Substitutions in a minibinder against aminoglycoside 6'-N-acetyltransferase

The target was an aminoglycoside 6'-N-acetyltransferase from Bacillales, an enzyme that acetylates aminoglycoside antibiotics. Its site was rich in aspartate and glutamate, interspersed with aromatic residues and several lysines.

Target sequence: MILFQKENLLVRILKTEDNMFLAKWLSDPQVLQFYEGRDNPFTLEEINEKFYNREDEVMKCIVEYEEKEIGYIQFYPVEAEERLKYGYSDNQEVIYGTDQFIGETDFWNKGIGTRLVQAMIEYLVKEKRASKVVMDPQTWNERAIAVYEKCGMRKVKLLPKNEWHEGEYRDCWLMEYHPV

Starting binder, 64 residues: VRGLRRMYRRRLRRLRRRYEAGDPSVDDVDIDASELEYYERQVSGADAEGEALFALVLRLIAAR

Structure prediction before any mutation:
Amino acid sequence: MILFQKENLLVRILKTEDNMFLAKWLSDPQVLQFYEGRDNPFTLEEINEKFYNREDEVMKCIVEYEEKEIGYIQFYPVEAEERLKYGYSDNQEVIYGTDQFIGETDFWNKGIGTRLVQAMIEYLVKEKRASKVVMDPQTWNERAIAVYEKCGMRKVKLLPKNEWHEGEYRDCWLMEYHPV
Amino acid sequence: VRGLRRMYRRRLRRLRRRYEAGDPSVDDVDIDASELEYYERQVSGADAEGEALFALVLRLIAAR
């Protein structure tokens, strides 16, 4: 099922046969450096176990560019536990989180990531009626943060030692987008 | 980056809800040793919730 398409950029629901793409990407140290950690490569069997048939209310999607599978994006409603951590007191507010990677490294540094994040924010606001879209990149990931800022997101809160990555707990920025 | 770490925390929250509700299906939870090691590093130690979620996993495995 296609969620949205913007010109040559398409996002669709993850399918069983996509497991080979995920296994390729999440065993590549270049990709792992920015997503799961180079100390944590995945086999096809681990992909099948961890990305499929699991109850987590995370919408898991494949990114296609010019009809080629190039990456992964997911989105999810922000749960009460994160709302408390982030300082969000209105439990009826519609808040979505999202995160992504481009797994085909030949497609890096071409503006595709910015277009993807812009399109996902638009989808969440228009189709899911989000009043906020959030991300929490690790603070060292300056390129990702710059992409999110280009998309209209802003840093709103430091989350100290928020996420284990390659041997240490990393600080993260809570970043927000608000519809105008 | 929040990929699988986000999924795991959400799955453990659902497991906790089932456990607190007395749902017997918690006895069917299948977590192997490699997955347990991942949970320890990626979920516990980040905050008090992460530590509590991991402690629950340990209790469920030990009860088997």
């Amino acid at each position: 099922m296609i969620l949205f398409q913007k010109e040559n950029l398409l996002v669709r629901i993850l399918k069983t046969e996509d497991n080979m793409f995920l296994a390729k990407w999440l065993s590549d140290p270049q990709v792992l450096q920015f997503y799961e950690g180079r100390d944590n490569p995945f086999t096809l069997e681990e992909i099948n176990e961890k990305f499929y048939n699991r109850e987590d209310e995370v919408m898991k999607c494949i990114v296609e560019y010019e009809e080629k599978e190039i990456g992964y994006i997911q989105f999810y409603p922000v749960e009460a536990e994160e709302r408390l951590k982030y300082g969000y007191s209105d439990n009826q507010e519609v808040i979505y989180g999202t995160d992504q990677f481009i797994g085909e490294t030949d497609f890096w540094n071409k503006g595709i990531g910015t277009r993807l994040v812009q399109a996902m924010i638009e989808y969440l606001v228009k189709e899911k009626r989000a009043s906020k879209v959030v991300m929490d990149p690790q603070t060292w990931n300056e390129r990702a943060i710059a992409v999110y800022e280009k998309c209209g997101m802003r840093k709103v809160k430091l989350l100290p030692k928020n996420e284990w990555h390659e041997g240490e707990y990393r600080d993260c920025w809570l970043m927000e987008y608000h519809p105008v | 980056v929040r990929g699988l770490r986000r999924m795991y925390r959400r799955r453990l929250r659902r497991l906790r809800r089932r456990y607190e509700a007395g749902d017997p299906s918690v006895d069917d939870v299948d977590i192997d040793a490699s997955e347990l090691e991942y949970y320890e590093r990626q979920v516990s130690g980040a905050d008090a919730e992460g530590e509590a979620l991991f402690a629950l996993v340990l209790r469920l495995i030990a009860a088997r």

All structures and binding outcomes here came from computation, not from experiment.

The starting binder met the target mainly through its N-terminal loop and arginine-rich helix 1, with further contacts in and around helix 3. Each round altered two residues of the running best. Substitutions always refer to the binder, and target residues are identified as such.

Round 1. V1I and Q42L sharply reduced predicted binding relative to the starting design. Binder V1 had rested against target F34 and Y35, and Q42, in helix 3, against target W164. The variant could not be placed reliably. Isoleucine may have crowded the aromatic pair, but its effect could not be separated from the loss of the glutamine amide.

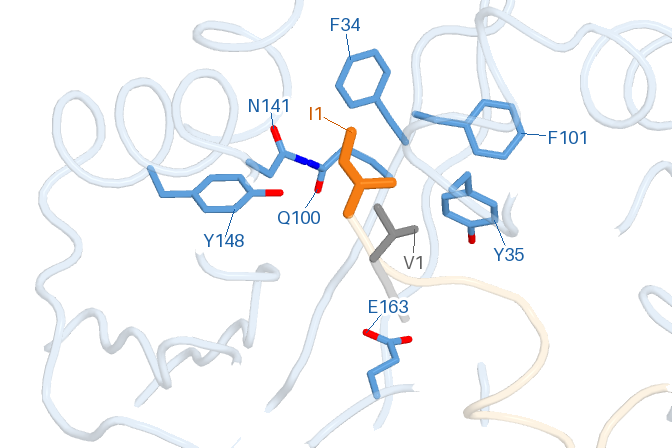
V1I near target F34 and Y35, with the old side chain in gray, the new one in orange and target residues in blue. Here and below, any dashes link polar atoms that lie close in one sampled model; a bond that most other predictions lack is treated as absent in the text.

Round 2. With R5H and S44I, the modelled interaction became far weaker. In helix 1, R5 had formed a salt bridge with target E163 and a hydrogen bond to the target W164 backbone, while the backbone of binder S44 had bonded to target Y169. No dependable pose emerged. Histidine, shorter and mostly neutral, was probably a poor substitute for arginine beside a carboxylate.

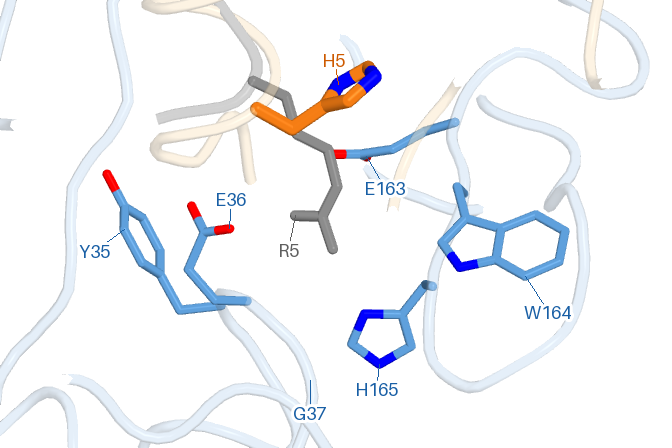
R5H beside target E163, W164 and H165.

Round 3. V1I paired with R14Y was far inferior by the score. R14, in helix 1, had made salt bridges with target E57 and E79, which a neutral tyrosine could not keep. The binding geometry became uncertain, and either the lost charge or the enlarged N-terminal residue could have been responsible.

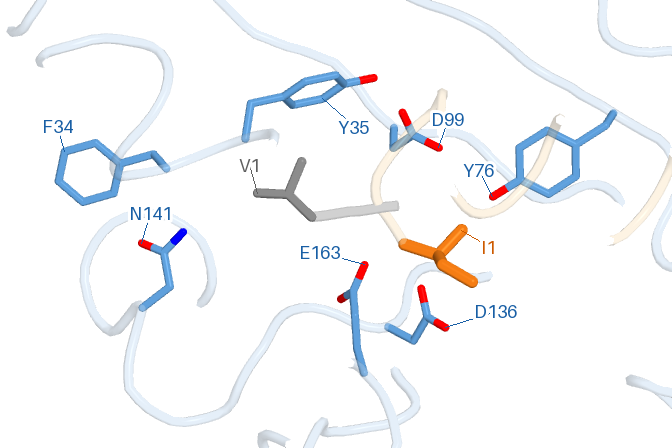
V1I laid onto the earlier design's pose, near target F34, Y35 and D136.

Round 4. Y8Q and R41K left predicted binding essentially unchanged, and the starting design remained the running best. Binder Y8 had leaned on and hydrogen-bonded to target K50, which Q8 only grazed. In helix 3, R41 had lain against target W164, whereas K41 made only glancing contact there and with target Y169. Neither original contact therefore appeared essential.

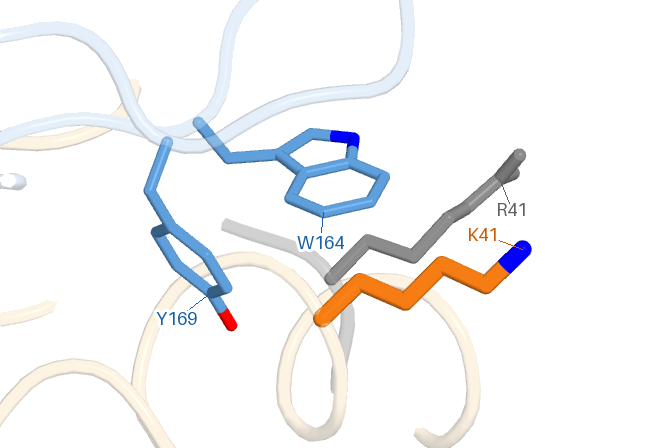
R41K beside target W164 and Y169.

Round 5. The variant carrying V1L and G45Y greatly underperformed in silico. Leucine lengthened the side chain facing target F34 and Y35, and tyrosine added a large ring in helix 3 where glycine had just brushed target Y169. Crowding was plausible at either position, although the model was too uncertain to show it.

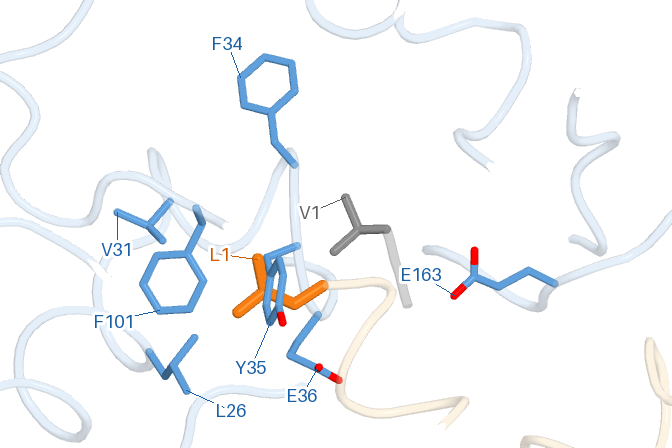
V1L superimposed on the earlier design's pose, near target F34, Y35 and E36.

Round 6. M7D and R14E reduced predicted binding by a wide margin. Binder M7 had nestled among target F51, D56 and K60, and R14 had paired with target E57 and E79. Both substitutions put negative charge at positions that had faced target carboxylates, so repulsion was a likely reason that no reliable complex was obtained.

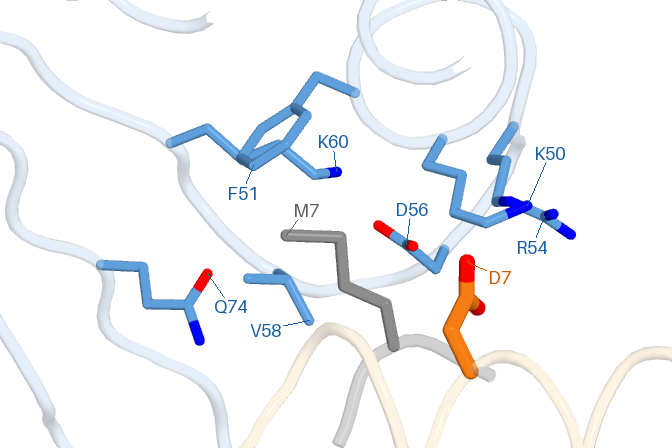
M7D among target F51, D56 and K60.

Round 7. V1A and Y8K made the modelled interaction much weaker, leaving the binder's placement unresolved. Alanine offered less surface to target F34 and Y35, and lysine introduced a like charge where tyrosine had bonded to target K50. Larger and smaller replacements for binder V1 had now both accompanied large losses, suggesting a close fit for valine, though none was tested alone.

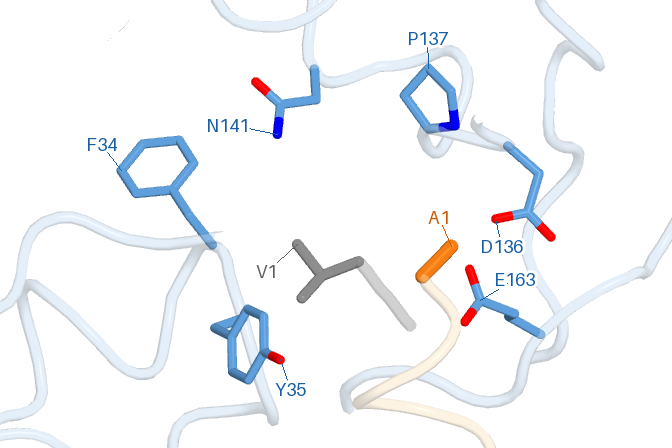
V1A near target F34, Y35 and D136.

Round 8. R10M with D32Y scored far below the running best. Binder R10 had hydrogen-bonded to the backbone of target D56, E57 and P77 and formed a salt bridge with target E79, none of which a methionine side chain could do. D32Y removed a loop charge near target E49, but any relief from repulsion did not preserve a credible pose.

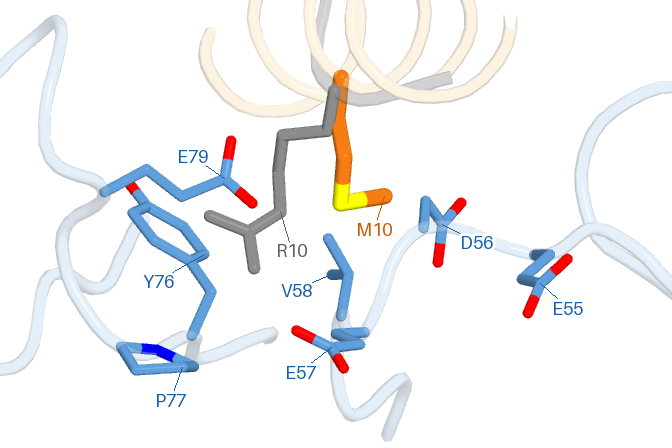
R10M laid onto the earlier design's pose, near target D56, E57, P77 and E79.

Round 9. R2S and S44G greatly improved predicted binding and were carried forward. Binder R2 had formed salt bridges with target D136 and E163; S2 instead hydrogen-bonded to target E36 and, through its backbone, to target E163. Binder V1 gained packing against target D136 and E163 and a backbone-to-backbone hydrogen bond with the former. G44 lost the bond that S44 had made to target Y169. The smaller serine may have let the N-terminus settle more closely, but neither substitution was isolated.

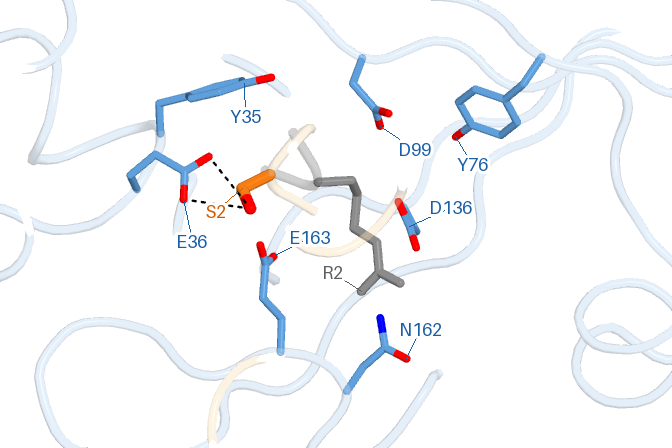
R2S among target E36, D99, D136 and E163.

Round 10. Adding M7I and A46D gave a design inferior by the score to the new running best. I7 touched the same target residues as methionine: F51, D56 and K60. In helix 3, D46 exchanged alanine's packing against target K161 for a hydrogen bond between backbones. These local contacts did not explain the decline, although binder D47 also lost its salt bridge with target K85.

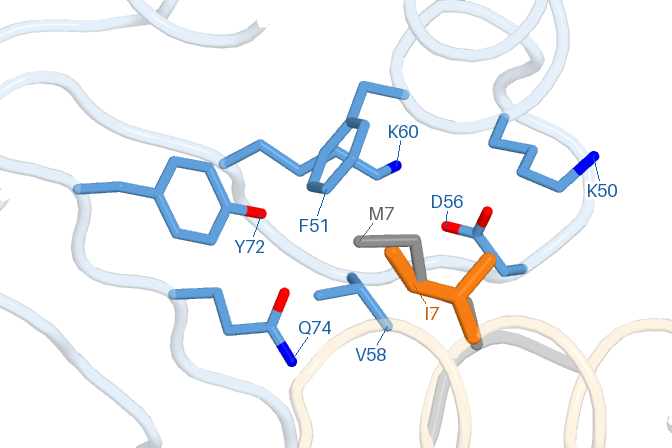
M7I near target F51, D56 and K60.

Round 11. Q42R and A46I strengthened the modelled interaction, and this variant became the running best. Binder Q42 had by then only skimmed target E36, whereas R42 formed a salt bridge with it and lay against target W164. I46 traded alanine's contact with target K161 for packing against target N162, E163 and Y169. Binder R5 also regained its bonds to target E163 and W164. Charge pairing and a larger nonpolar surface could each have contributed.

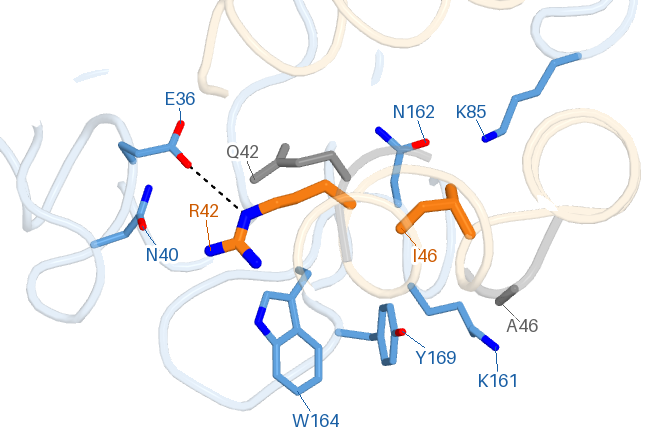
A46I and Q42R with target E36, N162, W164 and Y169.

Round 12. Predicted binding was reduced by L4V and I46D. In helix 1, V4 kept leucine's contacts with target E36, F42 and F51 and added a backbone hydrogen bond to the first. D46 gave up target N162, E163 and Y169 and touched only target K161. That lost packing was the more evident cost, consistent with the aspartate result in round 10, though the shorter valine may also have mattered.

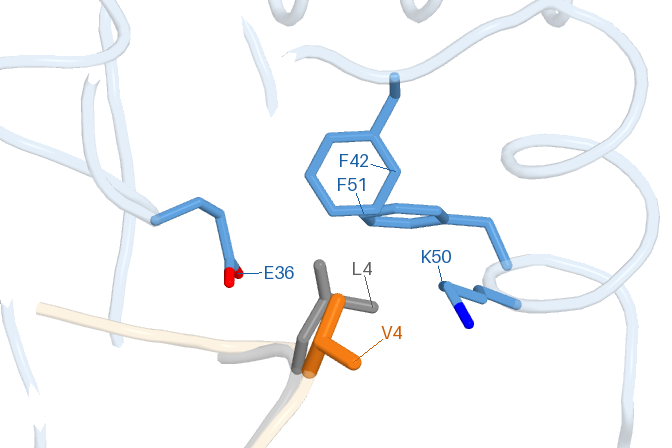
L4V beside target E36, F42 and F51.

Round 13. M7I combined with R10V underperformed the running best in silico. I7 kept target F51 and K60 but moved from target D56 toward V58 and Q74. V10 still lay against target D56 and V58, yet lacked arginine's hydrogen bonds to the target backbone and its salt bridge with target E79. Binder R14 lost that salt-bridge partner too. Nonpolar contact apparently did not compensate for this polar network.

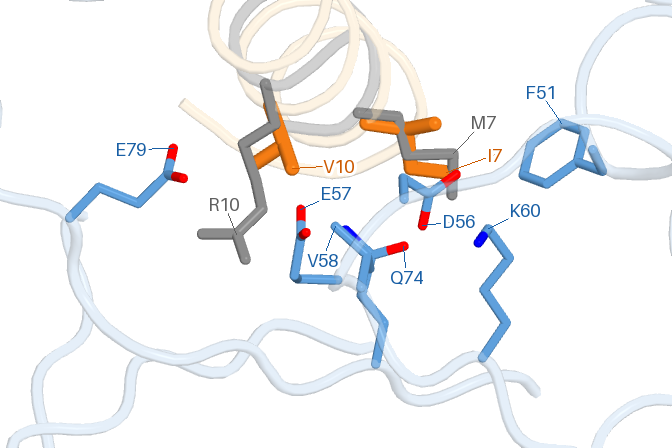
M7I and R10V with target F51, D56, V58 and E79.

Round 14. The modelled interaction grew weaker with L4V and M7I. V4 retained leucine's partners and added target K50, while I7 exchanged target D56 for V58. Between them, binder R5 lost its packing against target E163 and its hydrogen bond to target W164. Beta-branched residues suit helices less well than leucine or methionine and may have shifted this part of helix 1.

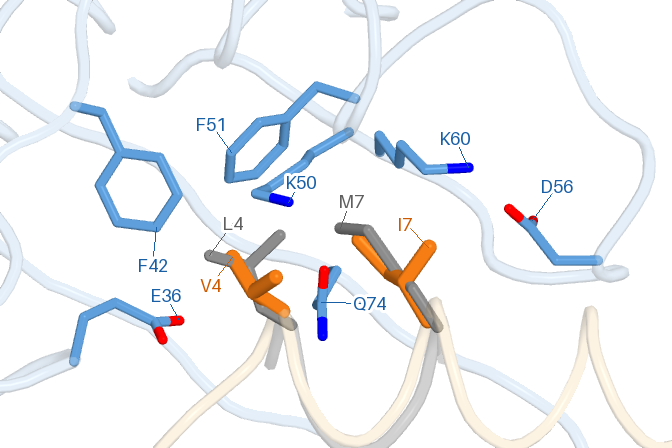
M7I and L4V near target F42, K50, F51 and K60.

Round 15. M7I and R14A lowered predicted binding. I7 again contacted target V58 in place of D56. R14 had stretched along target E55, D56 and E57, with salt bridges to target E57 and E79, whereas alanine made no lasting contact. Binder R10 also lost its hydrogen bonds to target D56 and E57, suggesting that the two arginines held this acidic loop together.

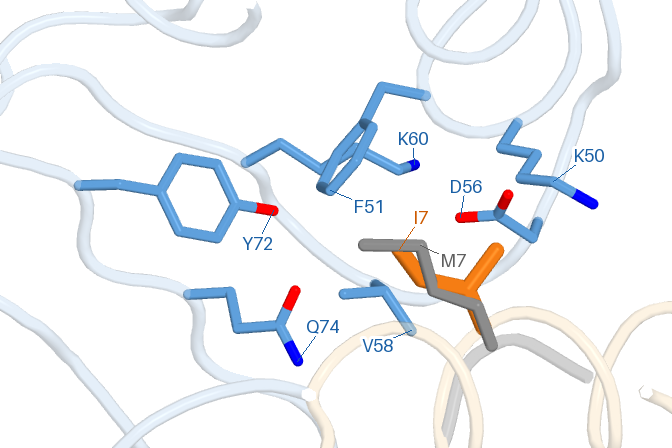
M7I among target F51, D56, V58 and K60.

Round 16. V43Y and L60R proved markedly inferior by the score. Neither original residue had engaged the target consistently. Y43, in helix 3, gained a backbone hydrogen bond to target Y169, and R60, in helix 4, remained unengaged. These contacts did not account for so large a loss. The effect may have been indirect, since binder L4 parted from target F51 and binder R5 lost its salt bridge with target E163.

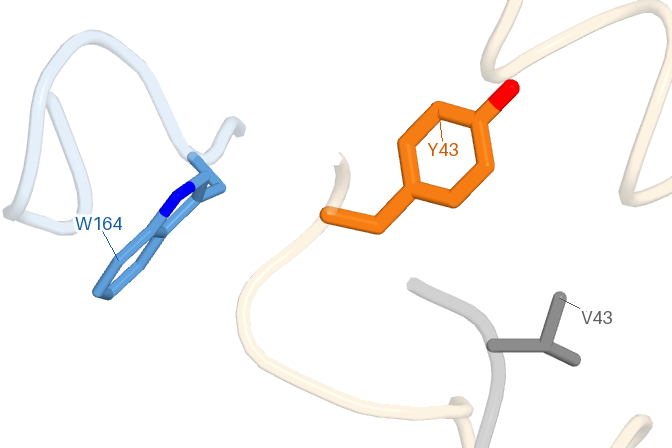
V43Y near target W164, with the old binder laid onto the new pose.

Round 17. With R13M and D47N, predicted binding fell steeply. R13, in helix 1, had formed salt bridges with target E79, E81 and E82, and methionine retained only packing against target E81. In the loop after helix 3, N47 lost aspartate's salt bridge with target K85 and scarcely reached target Y169. Removing complementary charges probably caused the loss, though each substitution's share was unknown.

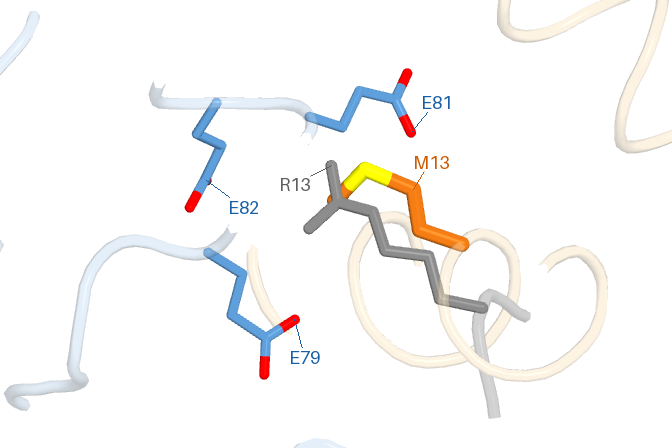
R13M beside target E79, E81 and E82.

The best design overall came from round 11 and carried R2S, Q42R, S44G and A46I. It was far superior to the starting design by the score, and its interface was predicted with confidence.

Final binder sequence: VSGLRRMYRRRLRRLRRRYEAGDPSVDDVDIDASELEYYERRVGGIDAEGEALFALVLRLIAAR

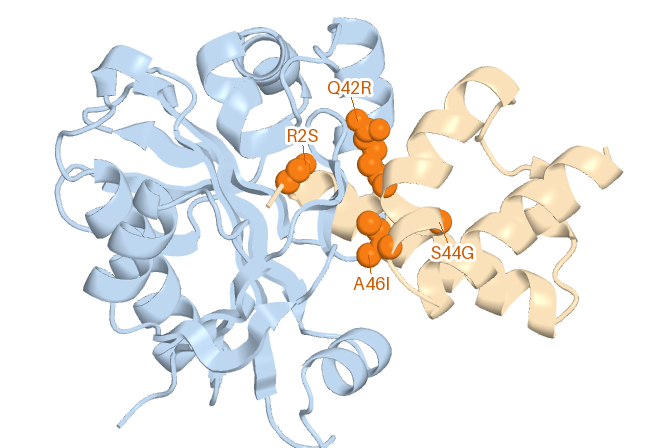
The final complex, with the target in pale blue, the binder in pale orange and side chains differing from the start as orange spheres.

The predictions favored a binder that presented arginines from helix 1 to the target's acidic surface. Binder R10 and R14 held the region around target D56, E57 and E79; R13 met target E79, E81 and E82; and R5 paired with target E163. Arginine likely suited these places because it combines reach, charge and several hydrogen-bond donors. Binder R6, R11 and R16 also formed salt bridges but were never varied. Near target F51, the preferred designs kept nonpolar L4 and M7 over beta-branched alternatives.

At the binder's N-terminus, the predictions favored valine followed by a small polar serine, tested together with G44, so not every arginine salt bridge was worth keeping. In helix 3, they favored R42 by target E36 and W164, together with hydrophobic I46 by target Y169. Binder positions 8 and 41 tolerated glutamine and lysine, respectively. The predictions argued against resizing V1, removing positive charge at binder positions 5, 10, 13 or 14, placing acids at 7, 14 or 46, and combining V43Y with L60R. Because substitutions always came in pairs, each single-position preference remained an inference.